A phenylalanine on a loop of the target, a DUF4388 domain-containing protein, offers an aromatic ring to an 89-residue minibinder. Every structure and binding effect described here is computed, not measured.

Target sequence: MKKNLADIIENLYESKSTGLLTIIFASEKNLFKFYFKTGQIYYLSFGFKKGVQCLNEIISREPVSYNFIPQISVDITSNDIPSTEDIITTLRNMNKFINSEDPMSFHSSDFQKIKDVIKTALIRQIGPIGSKITEKYIAEKWIPANPPSKNDLLNLVNLLKEEIEDPASRKEFLNEVNKFIGGL

Starting binder sequence: SEEEEAERWYFLFEELVLSMFSNGFFNVEASLDKAEELRDKASPEARPYFDKLIKYLESQDENELFIDYNPLIEILNEFEDALQERLQQ

Here is the predicted structure of the unmutated complex.
Amino acid sequence: MKKNLADIIENLYESKSTGLLTIIFASEKNLFKFYFKTGQIYYLSFGFKKGVQCLNEIISREPVSYNFIPQISVDITSNDIPSTEDIITTLRNMNKFINSEDPMSFHSSDFQKIKDVIKTALIRQIGPIGSKITEKYIAEKWIPANPPSKNDLLNLVNLLKEEIEDPASRKEFLNEVNKFIGGL
Amino acid sequence: SEEEEAERWYFLFEELVLSMFSNGFFNVEASLDKAEELRDKASPEARPYFDKLIKYLESQDENELFIDYNPLIEILNEFEDALQERLQQ
């Protein structure tokens, strides 16, 4: 499955994501980096090239993969870059496509299995109340992408660990879940 | 050339740091092992950045699922800036 590069940026824009998007091009050592804060691109780089002129480097290159690293917010002096909407339009006109399967994303049927593993790990530490707590956090406090990513799963675990008062029990919970999620 | 070698160490460092955000490299202990392997082979100019990375990772609880990634990106940017300064000479 291939996805337009513009759709990747637009999804991050619409979801008001904060983090670092990296794009890998075929036969190219330099990464293209989009820095997002609350859906807005505030910094662009490609190797040592910075700002709006980086976008021209995409034209001749074939994107082969991407990765989004959430919660990255670095103190970088703003470049003179276009609005995020203008960047999306520019990318759409380039009509570049990339593999749309994000290896960090899961289908809903896989999520049920993953939820059951996390729930069981919590129950092991705090008893059967862990099931109700897990469902409550998923329903009320957890805000995943659709479909959820591995990072979304780690955020859920971070919320749930606070229900474990004993430090040794909390560490056992985290070790079990981290091993499981790392293996995905 | 020396410039190509310096760029190679930067790209190896960048790949390592960014792979720590991938689910396949979430294990802090495995990331430390790789960082130490690369540090031992690294040029004198690159080695301090691997040392900073290793020191930061060693300060983290190996069972913690969430580490603050911003210090890693800051080290990466320091290395990039130093490389850029060298290449502009």
């Amino acid at each position: 499955m291939k996805k337009n590069l513009a759709d990747i940026i637009e999804n991050l824009y619409e979801s008001k994501s904060t983090g670092l998007l990296t794009i890998i091009f075929a036969s190219e050592k330099n990464l293209f980096k989009f820095y997002f804060k609350t859906g807005q691109i505030y910094y662009l780089s490609f190797g040592f090239k910075k700002g709006v002129q980086c976008l021209n480097e995409i034209i001749s290159r074939e994107p082969v993969s991407y990765n989004f690293i959430p919660q990255i917010s670095v103190d970088i002096t703003s470049n003179d870059i276009p609005s995020t909407e203008d960047i999306i339009t520019t990318l759409r006109n380039m009509n570049k496509f990339i593999n749309s399967e994000d290896p960090m994303s899961f289908h809903s049927s896989d999520f049920q299995k993953i939820k059951d593993v996390i729930k069981t790990a919590l129950i092991r530490q705090i008893g059967p109340i862990g099931s109700k707590i897990t469902e409550k956090y998923i329903a009320e406090k957890w805000i995943p992408a659709n479909p959820p990513s591995k990072n979304d799963l780690l955020n859920l675990v971070n919320l749930l660990k606070e229900e474990i008062e004993d430090p040794a029990s909390r560490k056992e919970f985290l070790n079990e879940v981290n091993k499981f999620i790392g293996g995905l | 050339s020396e410039e190509e070698e310096a760029e190679r160490w930067y790209f190896l460092f960048e790949e390592l740091v960014l792979s720590m955000f991938s689910n396949g490299f979430f294990n802090v202990e495995a990331s430390l092992d790789k960082a130490e392997e690369l540090r031992d082979k690294a040029s004198p100019e690159a080695r301090p950045y691997f040392d900073k990375l290793i020191k930061y990772l060693e300060s983290q609880d190996e069972n913690e699922l969430f580490i603050d990634y911003n210090p890693l990106i800051e080290i990466l940017n320091e290395f990039e800036d130093a490389l850029q300064e060298r290449l502009q000479q």

That ring is the target's Phe48, and the binder's fourth helix initially lies against it. The binder's first helix meets the target's Lys29 to Lys33, while binder loops reach toward the target's Leu154 and Asn178. All changes are in the binder, and each design is built from and compared with the reference, the best design so far.

## Design 1: positions 11, 23 and 63

With F11Y, N23T and N63S, the binder is predicted to grip the target far worse. Originally, its Phe11 rests against the target's Lys29 and Asn30, Asn23 against Lys150, and Asn63 against Lys171. The variant has no reliable pose, so the loss cannot be traced to one change.

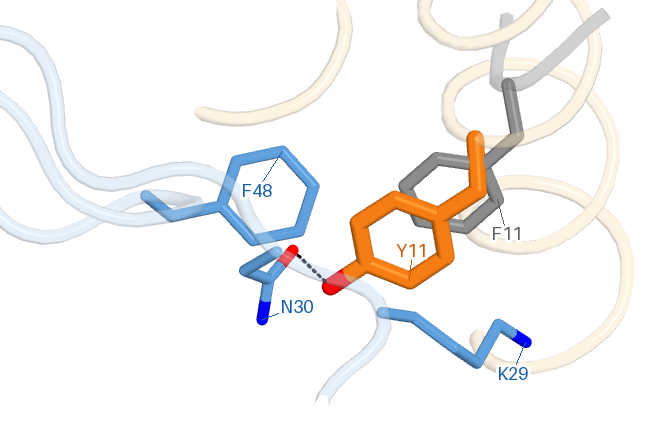
F11Y beside the target's Lys29, Asn30 and Phe48, with the old side chain gray, the new one orange and target residues blue. In every panel, a dashed line is a polar contact in that particular model; the text goes by what most predictions agree on, which may be fewer bonds.

## Design 2: positions 14, 26 and 64

E14Y, F26Q and E64W leave the modelled hold much looser, with no dependable pose. Tyrosine cannot reproduce Glu14's salt bridge to the target's Lys33, and glutamine replaces a ring that lay against the target's Leu154 and Asn178. Either could matter, as could the bulky tryptophan.

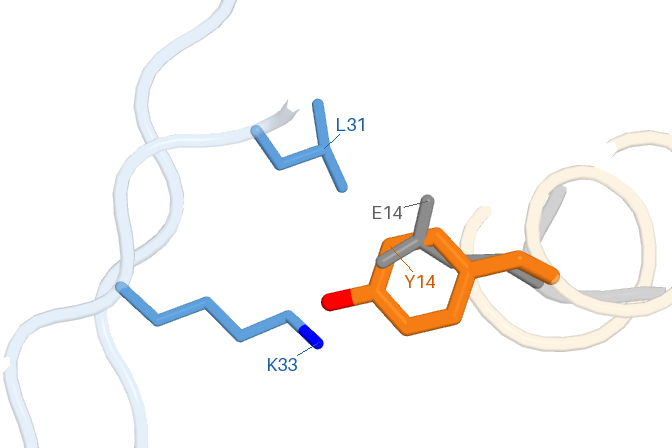
E14Y, overlaid on the earlier pose, with the target's Leu31 and Lys33.

## Design 3: positions 62, 65 and 87

The thing to know about E62L, L65F and L87I is that they greatly weaken the predicted interaction. The binder's Leu65 nestles among the target's Leu154, Val157, Leu174 and Asn178, and its Leu87 touches Phe48. A rigid ring at 65 may fit poorly, but the new pose is too uncertain to tell.

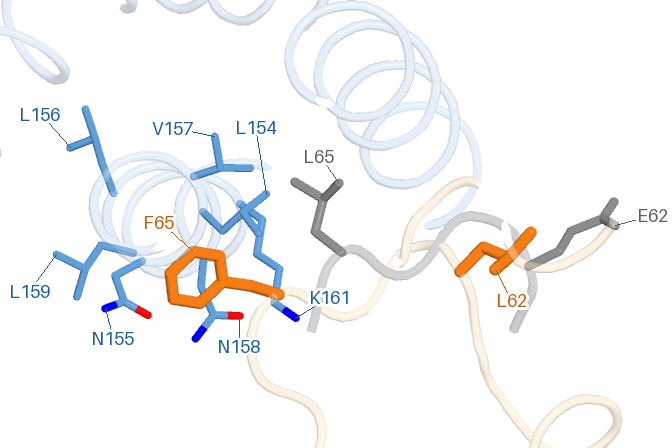
L65F and E62L, overlaid on the earlier pose, near the target's Leu154, Val157 and Asn158.

## Design 4: positions 70 and 84

Against the reference, the N70G and Q84R variant ranks far lower for predicted binding and lacks a credible pose. Glycine removes the amide with which Asn70 hydrogen-bonds to the target's backbone at Gln71 and Ser73. Arginine adds length and charge where Gln84 met the target's Phe48.

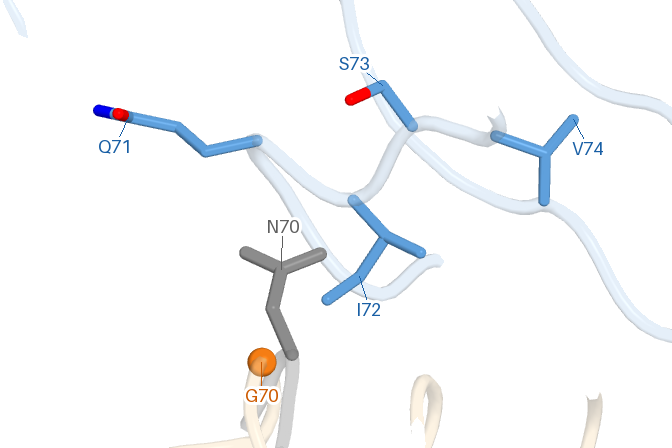
N70G beside the target's Gln71, Ile72, Ser73 and Val74.

## Design 5: positions 14 and 23

Computed for E14F and N23V: much weaker binding. Again the acid facing the target's Lys33 disappears, along with the asparagine touching its Lys150. The lost salt bridge is a plausible cause, though no trustworthy pose emerges to show it. The starting binder remains the reference.

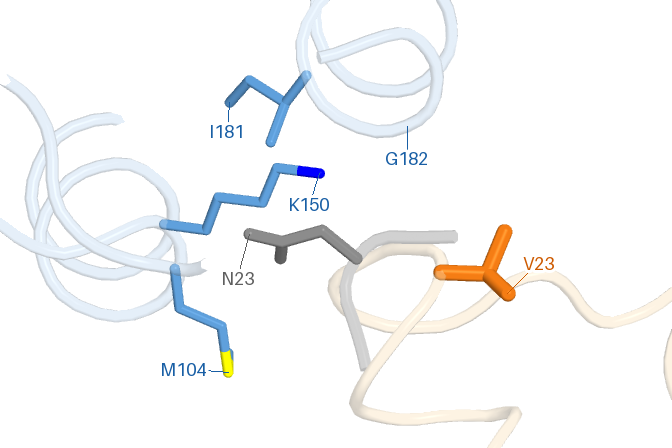
N23V, overlaid on the earlier pose, near the target's Lys150, Ile181 and Gly182.

## Design 6: positions 22 and 83

With S22I and L83V, the binder is expected to grip better. Ile22, in the first helix, reaches the target's Asn67, whereas serine had no lasting contact. The shorter Val83 still touches the target's Phe48, which now also meets the binder's Glu7 and Tyr10 and forms a backbone hydrogen bond with its Gln84. Closer seating around the ring may explain the gain. Both changes carry forward.

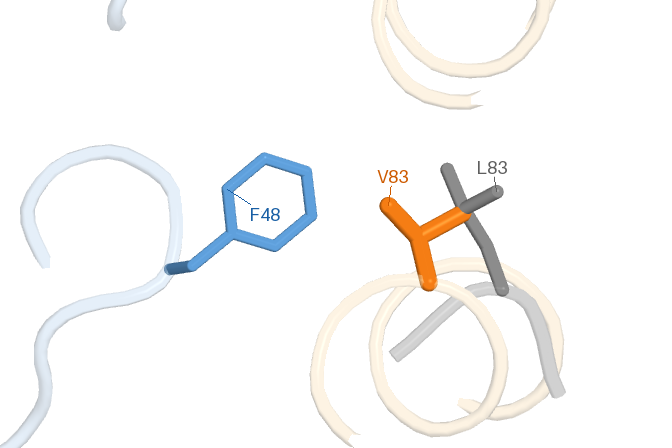
L83V next to the target's Phe48.

## Design 7: positions 24, 25 and 66

G24I, F25R and F66T leave the predicted hold looser. Phe66 lay against the target's Leu154 and Val157, but none of the new loop residues makes steady contact. The binder's Leu65 also loses the target's Leu174, and its Asn70 the bond to Gln71. A new salt bridge from binder Glu80 to target Lys33 apparently cannot compensate.

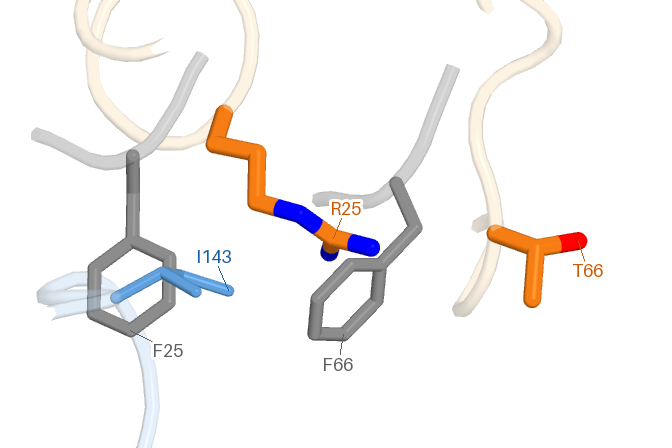
F66T and F25R, with the old binder overlaid on the new pose and the target's Ile143 shown.

## Design 8: positions 7, 11 and 44

Together, E7K, F11Y and P44E strengthen the modelled interaction. Tyr11 keeps its ring against the target's Lys29 and Phe48 and adds a hydrogen bond to Asn30, so the tyrosine of design 1 is acceptable in this setting. Lys7 touches Phe48 as glutamate did, Glu44 makes no steady contact, and the binder's Glu80 pairs with the target's Lys33. All three changes are kept.

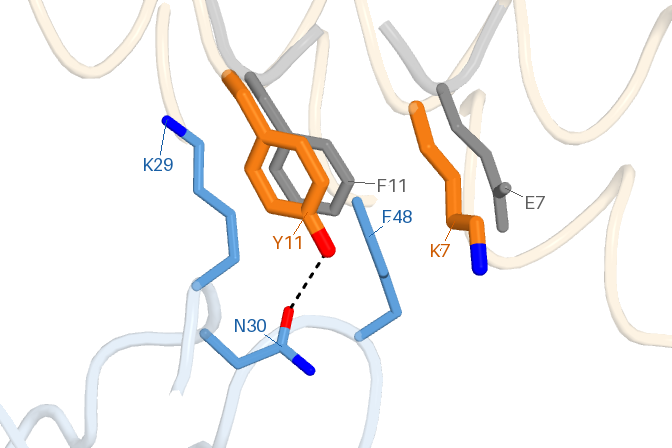
F11Y and E7K with the target's Lys29, Asn30 and Phe48.

## Design 9: positions 5 and 15

The E5A and E15Y variant ranks far below the reference for predicted binding. Neither first-helix position steadily touches the target, before or after, so any effect is presumably indirect. Elsewhere, the binder's Glu80, Gln84 and Phe25 lose their links to the target's Lys33, Phe48 backbone and Ile181, respectively.

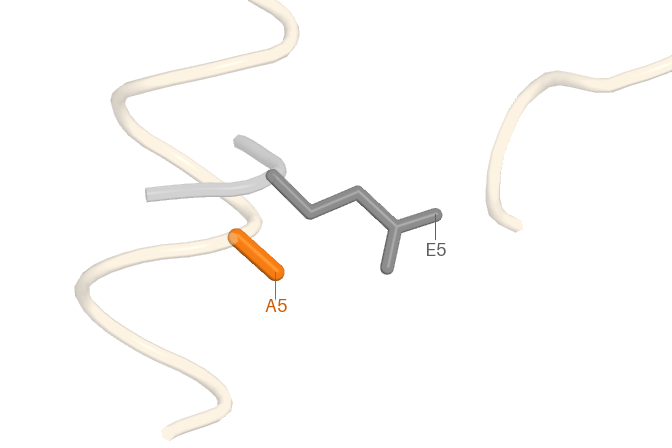
E5A, with no target residue close enough to draw.

## Design 10: positions 69 and 84

Computed for Y69F and Q84A: tighter binding. Position 69 only grazes the target's Ile72 with either ring. Ala84 gives up glutamine's hydrogen bonds to the target's Phe48 backbone and Lys50, and just brushes Phe48. The contacts do not explain the gain, but those bonds appear dispensable. This becomes the reference.

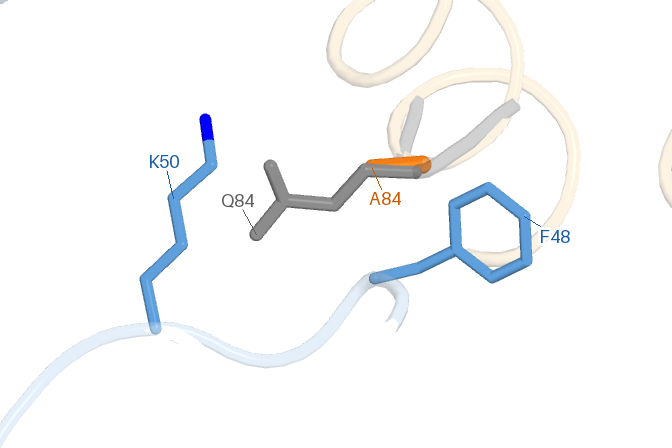
Q84A beside the target's Phe48 and Lys50.

## Design 11: positions 12, 66 and 77

With L12R, F66T and N77I, the predicted grip improves. Asn77, in the fourth helix, hydrogen-bonded to the target's Tyr35; isoleucine instead fits against Tyr35, Val74 and Ile76, a largely nonpolar patch suited to its branched hydrocarbon. That may outweigh the contact given up by Thr66, which only skims the target's Leu154 and Asn158. Arg12 has no steady partner. All three carry forward.

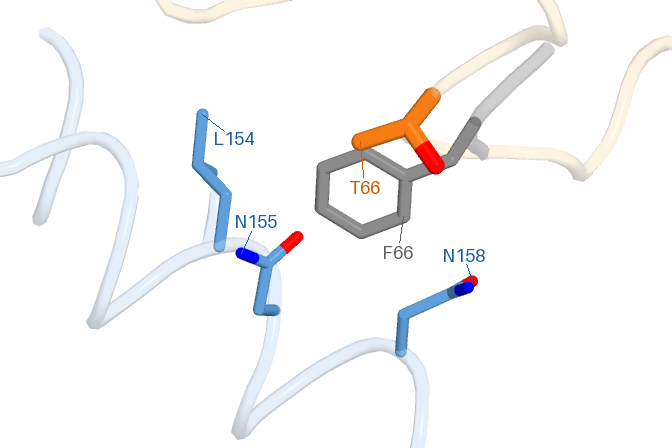
F66T, with the old binder overlaid on the new pose, near the target's Leu154, Asn155 and Asn158.

## Design 12: positions 7, 11 and 69

K7L, Y11R and F69M loosen the modelled hold. Leu7 still meets the target's Phe48, and Met69 leans on its Ile72. Arg11 preserves the hydrogen bond to the target's Asn30, but loses contact with Phe48 and brings positive charge close to Lys29. Repulsion and the missing ring are likely contributors.

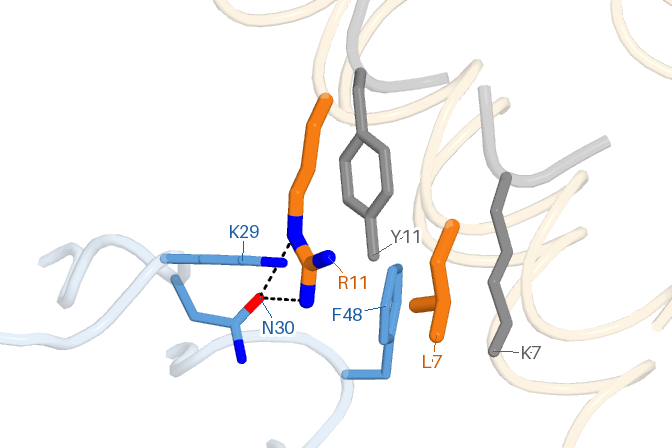
Y11R and K7L with the target's Lys29, Asn30 and Phe48.

## Design 13: positions 21, 64 and 80

F21R, E64Y and E80V leave the predicted interaction essentially unchanged. Phe21 covered the target's Phe68, Ile69, Pro70 and Asn151; arginine retains Ile69 and hydrogen-bonds to Asn151. Tyr64 and Val80 forfeit salt bridges to the target's Lys161 and Lys33, though Val80 still touches Phe48. These losses may be minor or offset. The reference stays.

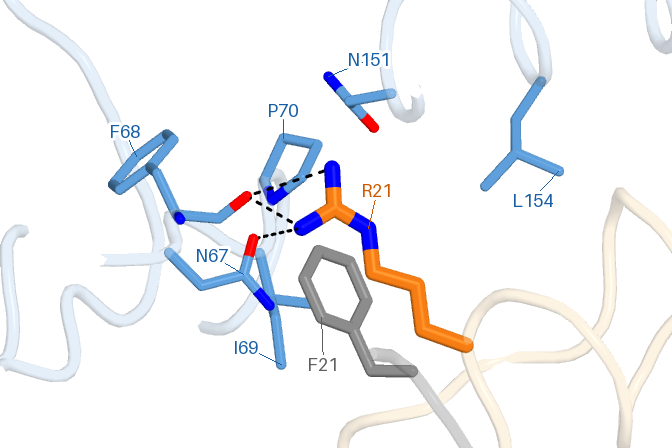
F21R among the target's Phe68, Ile69, Pro70 and Asn151.

## Design 14: positions 24 and 66

The G24I and T66F variant ranks about level with the reference for computed binding, and is not adopted. The restored ring reaches the target's Val157, Asn158, Lys161 and Leu174, while Ile24 loses glycine's faint touch on Leu154. Extra contact brings no net benefit here.

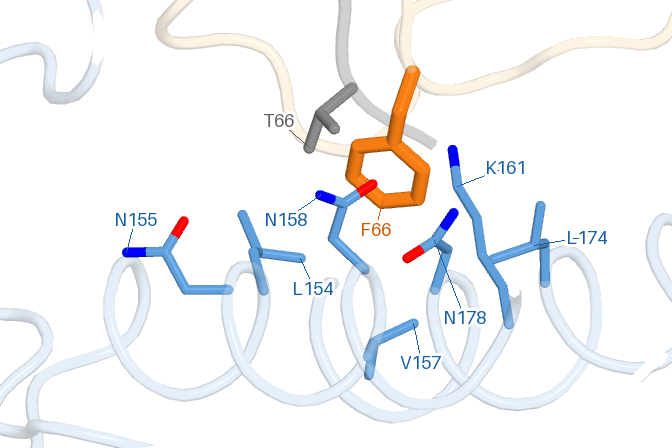
T66F near the target's Val157, Asn158, Lys161 and Leu174.

## Design 15: positions 70 and 84

Computed for N70V and A84Y: much weaker binding. Val70 still touches the target's Ile72, but its side chain cannot hydrogen-bond to the Gln71 and Ser73 backbone. Tyr84 adds contact with the target's Phe48 and Lys50. As in design 4, losing Asn70 coincides with enlarging residue 84, so the effects remain inseparable.

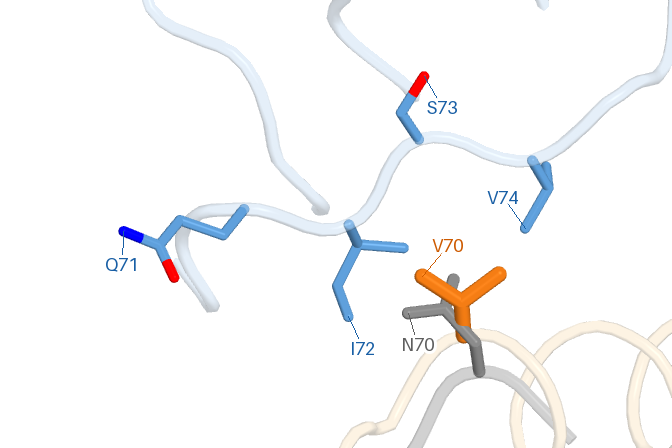
N70V beside the target's Gln71, Ile72, Ser73 and Val74.

## Design 16: positions 10, 14 and 65

With Y10S, E14R and L65K, the expected grip is far worse, and no reliable pose remains. Serine removes a tyrosine that touched the target's Phe48 and hydrogen-bonded to its Lys33. Arginine reverses the charge facing that lysine, and Lys65 puts charge where leucine met the target's Leu174. Each could plausibly hurt.

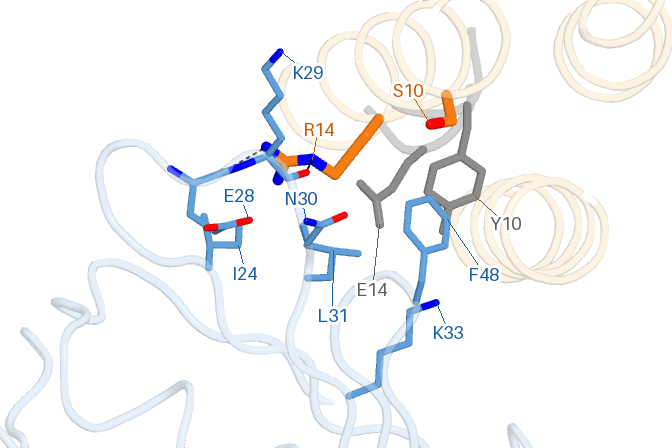
E14R and Y10S near the target's Leu31, Lys33 and Phe48.

## Design 17: positions 31, 66 and 77

S31D, T66D and I77N leave the predicted hold looser. Asp66 gains a salt bridge to the target's Lys161, and Asp31 has no steady contact. Asn77 regains its hydrogen bond to the target's Tyr35 but abandons Val74 and Ile76, supporting a preference for isoleucine. The binder's Phe21 also slips from the target's Pro70 and Asn151.

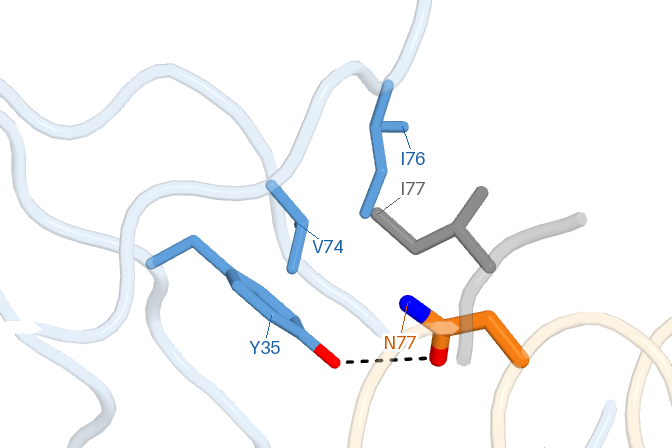
I77N with the target's Tyr35, Val74 and Ile76.

## Design 18: positions 25 and 80

F25R and E80D make little difference to the modelled interaction, although the pose shifts. The shorter Asp80 stays against the target's Phe48 and switches its salt bridge from Lys33 to Lys50, perhaps an even trade. Arg25 loses only slight contact with the target's Leu154 and Asn178. The reference stays.

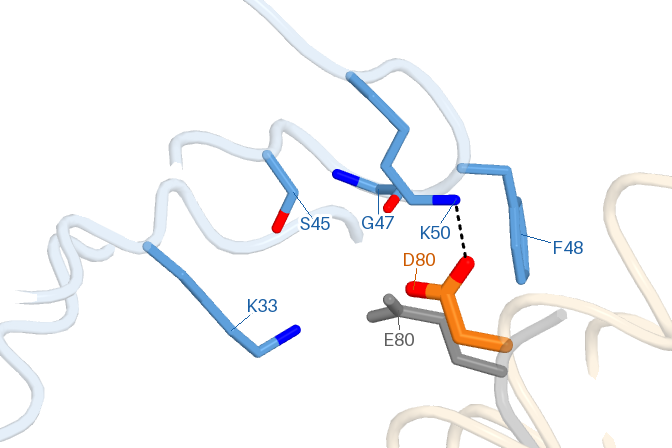
E80D among the target's Lys33, Phe48 and Lys50.

## What the predictions favor

Design 11 is the best overall, with a confidently modelled interface and far better predicted binding than the start. It carries E7K, F11Y, L12R, S22I, P44E, F66T, Y69F, N77I, L83V and Q84A.

Final binder sequence: SEEEEAKRWYYRFEELVLSMFINGFFNVEASLDKAEELRDKASEEARPYFDKLIKYLESQDENELTIDFNPLIEILIEFEDAVAERLQQ

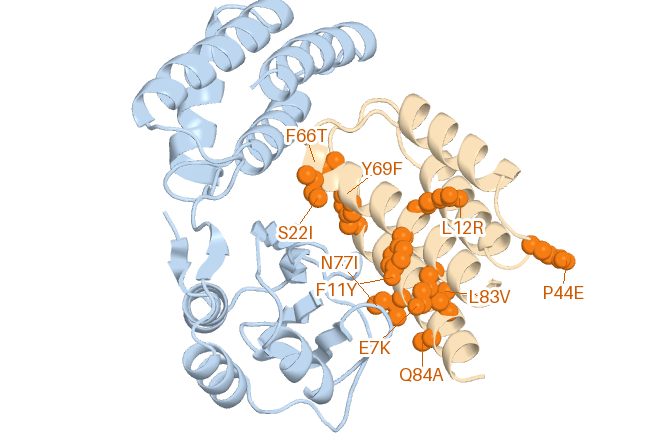
The final complex, with the target pale blue, the binder pale orange and side chains that differ from the start as orange spheres.

Because changes came in groups, individual preferences remain inferences. The predictions favor surrounding the target's Phe48 with rings and hydrocarbon from binder positions 7, 10, 11, 80, 83 and 87, with a small residue at 84. They favor binder Tyr11 bonding to target Asn30, an acid at 14 facing target Lys33, and Asn70 engaging the target's backbone at Gln71 and Ser73. Nonpolar side chains suit binder positions 73 and 77, around the target's Val74, and leucine suits 65, against its Leu174.

Binder positions 21, 25, 64, 66 and 80 appear more forgiving. The predictions argue against positive charge at 11 or 14, near the target's Lys29 and Lys33, against removing Asn70 while enlarging residue 84, and against assuming that positions without target contact, such as 5 and 15, are free to change.